# A helical minibinder for 4-carboxymuconolactone decarboxylase

An arginine stands among leucines, a tyrosine and acidic side chains at this site on our target, 4-carboxymuconolactone decarboxylase from Pseudomonadota. A 65-residue minibinder faces it with two helices. All structures and outcomes here come from computation, with nothing measured in an assay.

Target: MSEENSEKDLFQLGLKIRREVLGDDYVDAALAAGADFNGDFQRYITSSAWGAVWGRDTLSKRDRSLITICQLAALGHHEELALHIRAIKNTGLSREDVKEALIQVAVYSGVPAANSAYRVANKVFKEIDDLAQ

Starting binder: VRRRIRRLLRAYRELKEEIDEELEEEARANGGGDPEDRERRRESELMQLRIMLIEAIRRVLREAQ

The two are predicted to dock like this:
């Protein structure tokens, strides 16, 4: 089996997982927006993050989603945090799980980071609730 | 079905207005800040909100079948 076929398989696995976690509509929009300048980077991220890391079996999608939310909250990556909080319906986390994760962030990464992350979570949950009616 | 979609569109408009109001308050509080960064964040938030709206509309259409 050639190295090219193995890389294609990893990309296809990554694309499948990315769609399962983030949703088809988001992935279609991200790939369309990045088609020119960001295309190689998007292929790299799809293969490396989604294929090579999220595709590993030791941690479930739920576990990886929880870790990711904590990392993004602690580092202040709020746009990506909102995206991953919106994804909990696909990864098996509850809103209570998110609440507990952000308490953990407060203790180990600081109350200001957690305060900011709670604002992001509250905003996302309000948007979900307003669009569920 | 049409009533439910109109409700979703109204909710979307109200949420968009809230995003715009928050960013305007931030701009006043920060003495103008970096408008390019604010516009980038606005575009990102609106993109995610539109995706949520599309998913919601599809849900309504599926439930109507």

Each mutant is made from, and compared with, the current lead, initially the starting binder. Mutations are always in the binder.

## Around the target's R86

Mutant 1 combines Y12F, R41G, M47L and Q48M. Y12 grazes target L131, R41 grazes target E79, M47 rests on target Y26, and Q48 lies against target L83 and R86, hydrogen-bonding to the arginine. Does this give the target a stronger partner?

Result: No, a far weaker one is predicted, with no reliable pose. Methionine cannot replace the amide's hydrogen bonding, one possible cause.

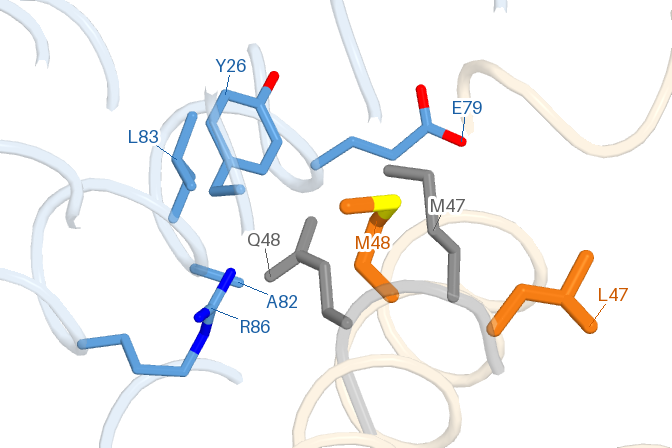
Q48M and M47L, laid onto the earlier pose near target Y26, L83 and R86, with old side chains gray, new ones orange and target residues blue. In every panel, a dashed line is a polar contact in that particular model; the text counts only contacts that most of the models share.

Mutant 2 carries Q48E, at the same R86 contact, and A56D, where alanine skims target L131. Weaker or stronger?

Result: Much weaker in the prediction, with no dependable placement. Glutamate could pair with arginine, but burying new charges beside leucines may cost more.

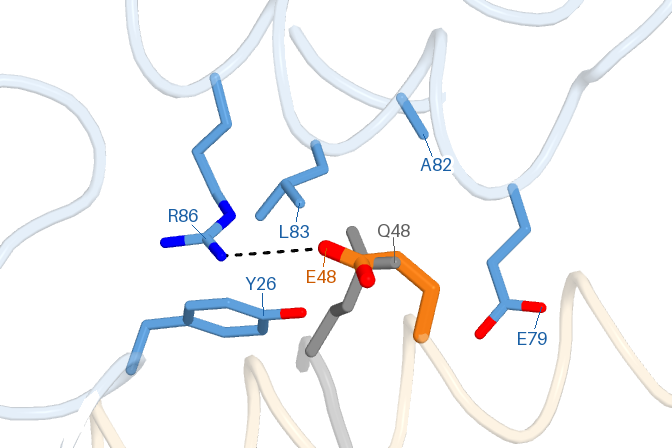
Q48E near target L83 and R86.

Mutant 3 has L8F, R40S, R41P and E45D. L8 packs against target L131, R40 pairs with target E79, R41 grazes it, and E45 pairs with target K123. Is binding unaffected?

Result: No, predicted binding drops sharply and the pose becomes uncertain. Proline may disrupt the second helix.

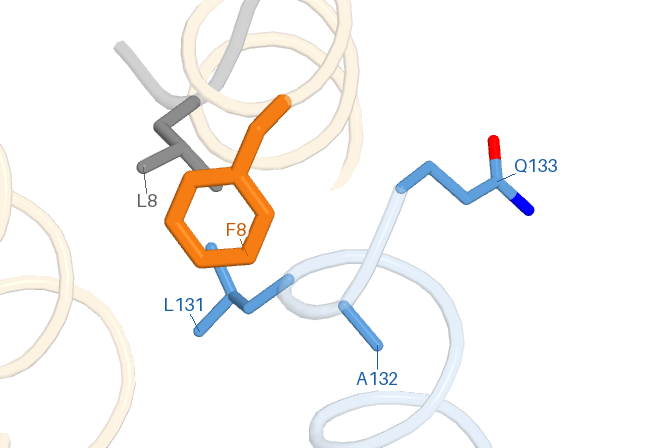
L8F, laid onto the earlier pose beside target L131, A132 and Q133.

## Along the target's last helix

Mutant 4 brings L15H, D37T, E45Y and E55A. L15 lies on target E127, D130 and L131, D37 has no steady partner, E45 pairs with target K123, and E55 sits near the like-charged target D25. How does affinity compare?

Result: Predicted affinity is higher, and this becomes the current lead. H15 hydrogen-bonds to target D130, Y45 spreads across target H78, E79, A82 and K123, and T37 stays clear. R41 takes over from R40 in pairing with target E79. Better polar matching, broader packing and relief of repulsion by A55 could all contribute.

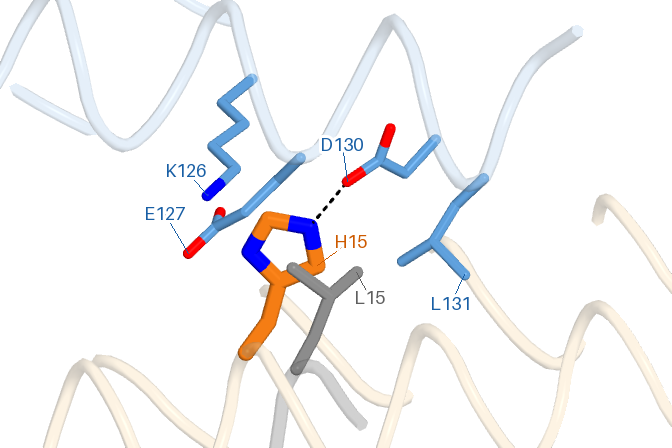
L15H beside target K126, E127, D130 and L131.

Mutant 5 pairs A11I, where alanine barely reaches target D130 and L131, with Y45A, which removes that broadly packed ring. Would you expect a looser hold?

Result: Yes, the modelled hold loosens. I11 packs against both target residues, but A45 has no steady contact. Losing the ring probably outweighs the added packing.

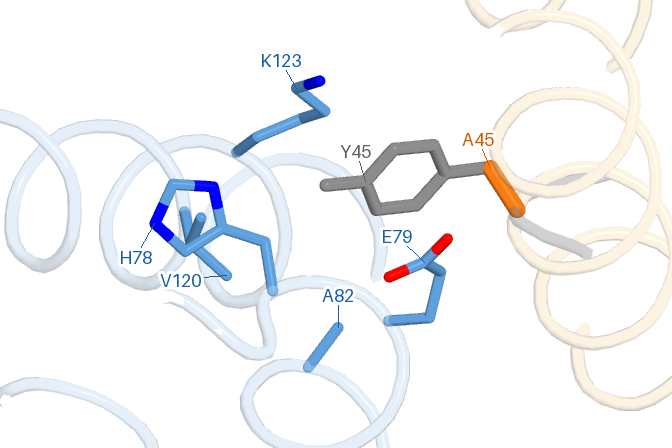
Y45A facing target H78, E79, A82 and K123.

Mutant 6 has S44Y, Q48W, M52P and R59I. S44 touches target E79, Q48 hydrogen-bonds to target R86 and nearby backbone, M52 packs against target R86, I128 and L131, and R59 binds the backbone of target L131 and A132. Is this a stronger partner?

Result: No, it is predicted to be far weaker. The pose shifts, W48 and I59 lose their predecessors' hydrogen bonds, Y44 makes only glancing contact, and P52 retains just target L131. A mid-helix proline likely compounds these losses.

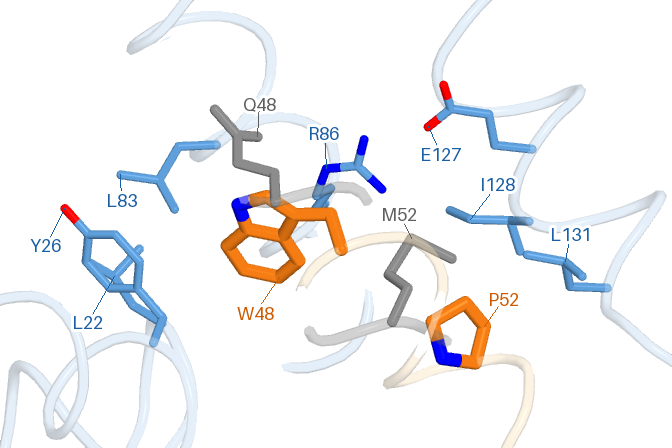
Q48W and M52P near target Y26, R86, I128 and L131.

Mutant 7 combines L8H, at the target L131 contact, with H15R, at the hydrogen bond to target D130. Stronger or weaker?

Result: Far weaker by prediction, without a trustworthy pose. Histidine may be too polar for target L131, or arginine too long for its place.

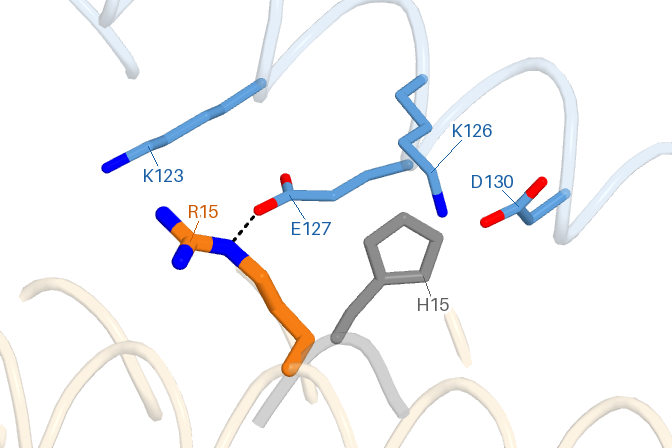
H15R near target K126, E127 and D130.

Mutant 8 carries R7L, E18P, I19P and Y45K. R7 binds the backbone of target D130 and Q133, E18 pairs with target K126, I19 skims target K123 and E127, and Y45 covers the patch around target A82. Does binding stay the same?

Result: No, computed binding falls steeply, and no convincing pose emerges. Consecutive prolines probably break the first helix.

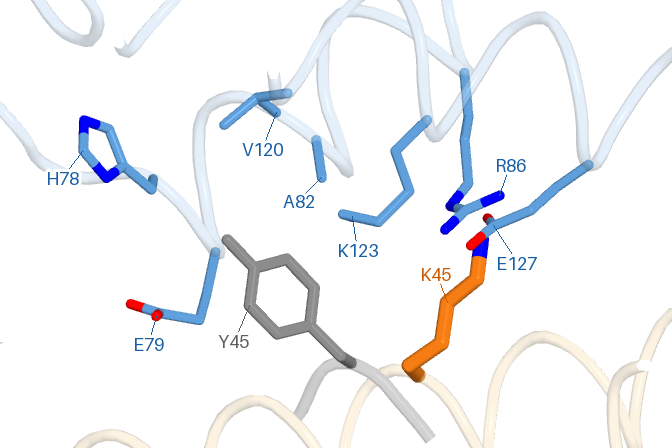
Y45K, laid onto the earlier pose near target E79, A82 and K123.

## The target's L131 and its neighbours

Mutant 9 has L8V, M52D and R58N. L8 and M52 both pack against target L131, and R58 forms a salt bridge with target D25. Where does affinity go?

Result: Lower, in the model. D52 gains a salt bridge to target R86 but leaves target I128 and L131, V8 barely reaches the target, and N58 loses its partner. The new charge pair apparently cannot repay these losses.

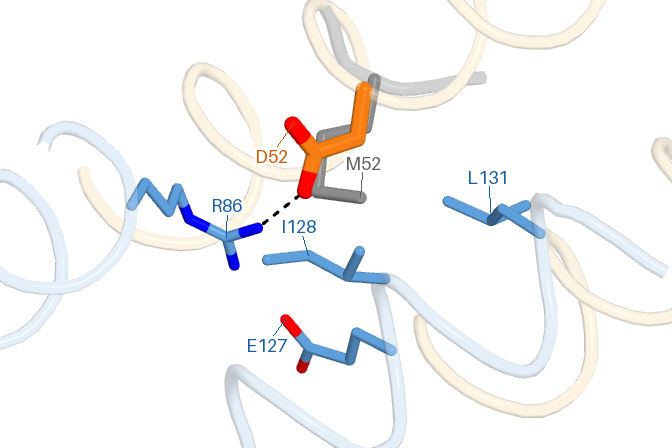
M52D among target R86, I128 and L131.

Mutant 10 combines R7V, Y45K and L49F. R7 binds backbone at the target's tail, Y45 lies over target A82 and K123, and L49 rests on target E127. Would the hold loosen?

Result: Yes, greatly, according to the prediction, which finds no reliable pose. Lysine may be repelled by target K123, though the other mutations could matter as much.

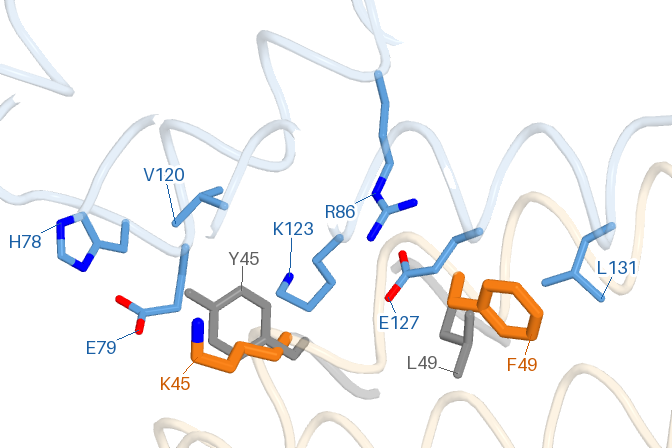
Y45K and L49F, laid onto the earlier pose near target E79, K123 and E127.

Mutant 11 brings S44H, L49R and R59W. S44 touches target E79, L49 touches target E127, and R59 hydrogen-bonds to the backbone of target L131 and A132. Does the target gain a stronger partner?

Result: No, a much weaker one is expected, and its placement is uncertain. Tryptophan is probably a poor substitute for arginine's flexible reach toward backbone carbonyls.

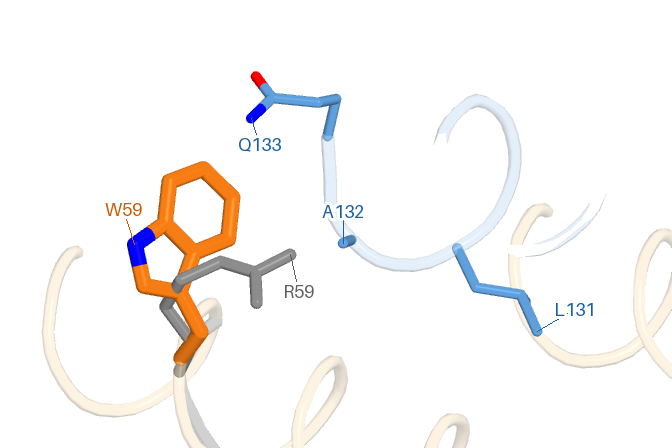
R59W, laid onto the earlier pose beside target L131, A132 and Q133.

Mutant 12 has H15F, Y45A and Q48G, replacing the residues that meet target D130, A82 and R86, respectively. Weaker or stronger?

Result: Predicted binding is far weaker, with no credible pose. Removing hydrogen-bonding groups and a packed ring together may leave too little to position the binder.

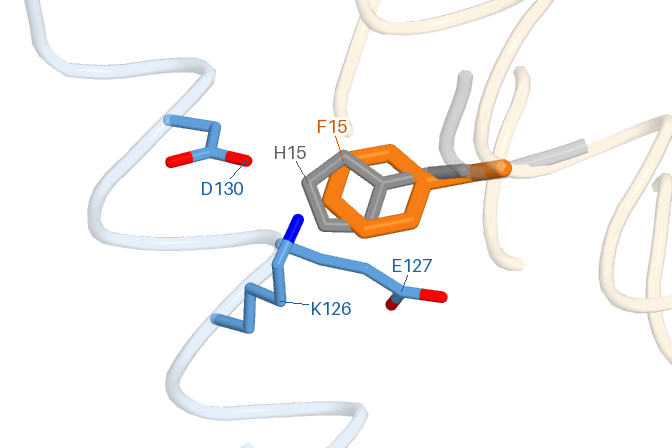
H15F beside target K126, E127 and D130.

## The target's Y26 and E79

Mutant 13 pairs A11I, at the light contact with target D130 and L131, with S44E, where serine touches target E79. Is binding left unchanged?

Result: No, predicted binding rises, making this the current lead. I11 packs against target D130 and L131, while E44 hydrogen-bonds to target Y26. Either could help. Since A11I also appears in mutant 5, Y45A looks the likelier cause of that decline.

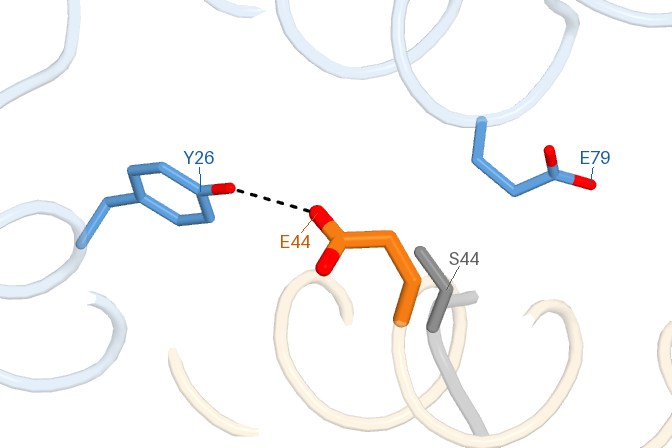
S44E near target Y26 and E79.

Mutant 14 carries L23F, I51A and M52L. L23 has no steady contact, I51 rests on target D25 and Y26, and M52 meets target R86, I128 and L131. How does affinity compare?

Result: Modelled affinity is higher, and this is now the current lead. F23 grazes target E79, A51 keeps its predecessor's partners, and L52 trades target R86 for E127. Y45 gains hydrogen bonds to both of those residues, so trimming the side chains may let the helix seat better.

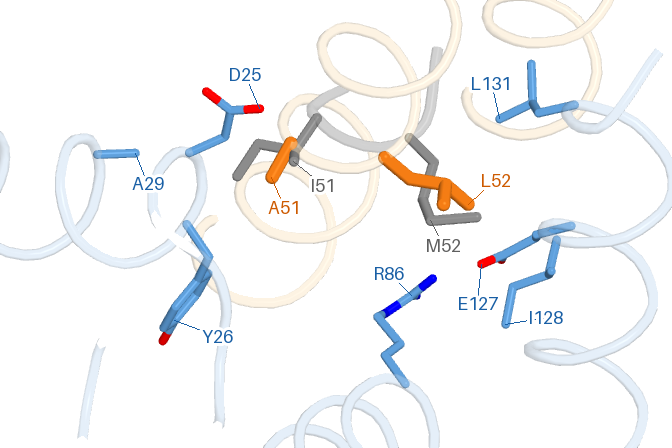
M52L and I51A near target D25, Y26, R86, I128 and L131.

Mutant 15 combines R41V, E44K and Y45H. R41 pairs with target E79, E44 hydrogen-bonds to target Y26, and Y45 both packs broadly and bonds to target R86 and E127. Should the hold loosen?

Result: Yes, the computed hold is far looser. H45 keeps the hydrogen bonds but loses the packing, V41 forfeits the salt bridge, and K44 leaves target Y26 to pair with target E80. Those polar contacts seem insufficient to compensate.

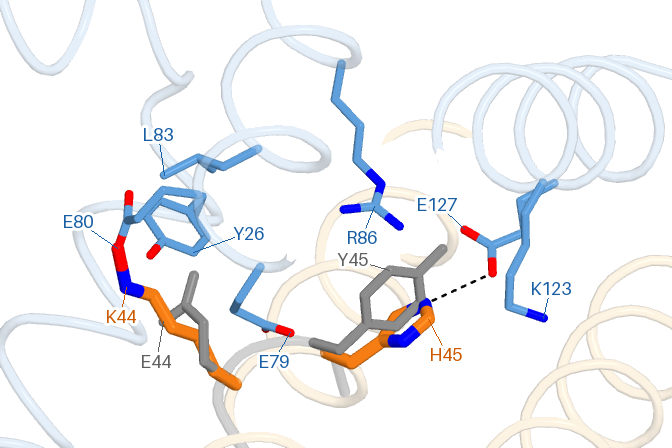
Y45H and E44K near target Y26, E80, R86 and E127.

Mutant 16 has L8N, E24A, R40S and E44L. L8 packs against target L131 and E44 bonds to target Y26, while E24 and R40 lack steady partners. Is this a stronger partner?

Result: No, it is predicted to be much weaker, with no settled pose. A polar group at a nonpolar contact, and the reverse, plausibly explain the loss.

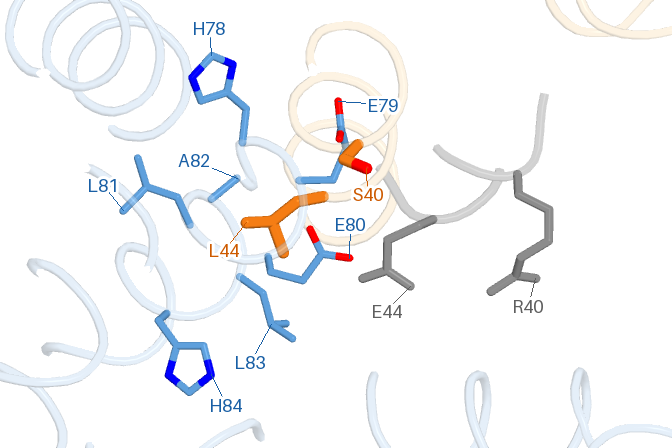
E44L and R40S, laid onto the earlier pose near target E79, E80 and L83.

Mutant 17 pairs R7A, where arginine lies against target Q133, with R41Q, at the salt bridge to target E79. Stronger or weaker?

Result: Weaker, as modelled. A7 loses contact, Q41 touches target E79 without pairing charges, and Y45 loses its bonds to target R86 and E127. Either arginine may help hold the binder in register.

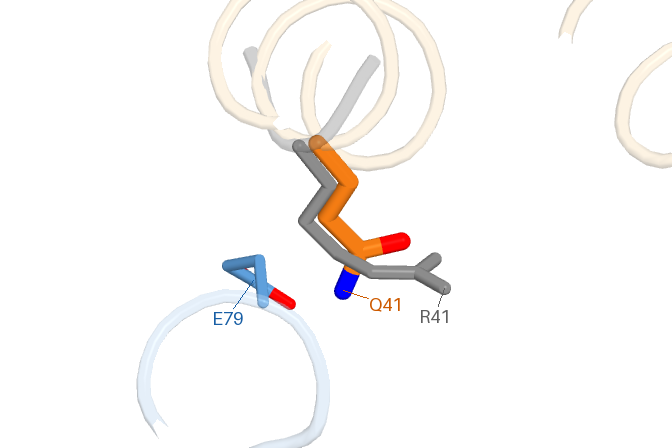
R41Q beside target E79.

## What the target wants

Mutant 14 is the best overall, with a confidently modelled interface and far better predicted binding than the start.

Final binder: VRRRIRRLLRIYREHKEEIDEEFEEEARANGGGDPETRERRREEYLMQLRALLIAAIRRVLREAQ

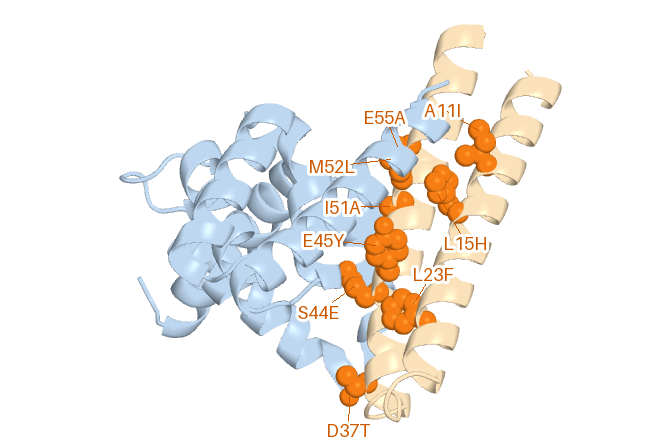
The final complex, with the target pale blue, the binder pale orange and side chains that differ from the start as orange spheres.

The predictions favor aliphatic side chains at binder positions 8, 11 and 52 around target L131. Near target R86, they favor glutamine at 48 and tyrosine at 45, both of which pack and hydrogen-bond. Around this centre, they favor H15 facing target D130, E44 and a small residue at 51 facing target Y26, and arginines at 41, 58 and 59 for target E79, D25 and the terminal backbone.

Because mutations come in groups, these preferences are inferences. The predictions argue against prolines within the helices, polar replacements at 8 or 52, an acid at 55 beside target D25, and giving up broad packing for an isolated salt bridge.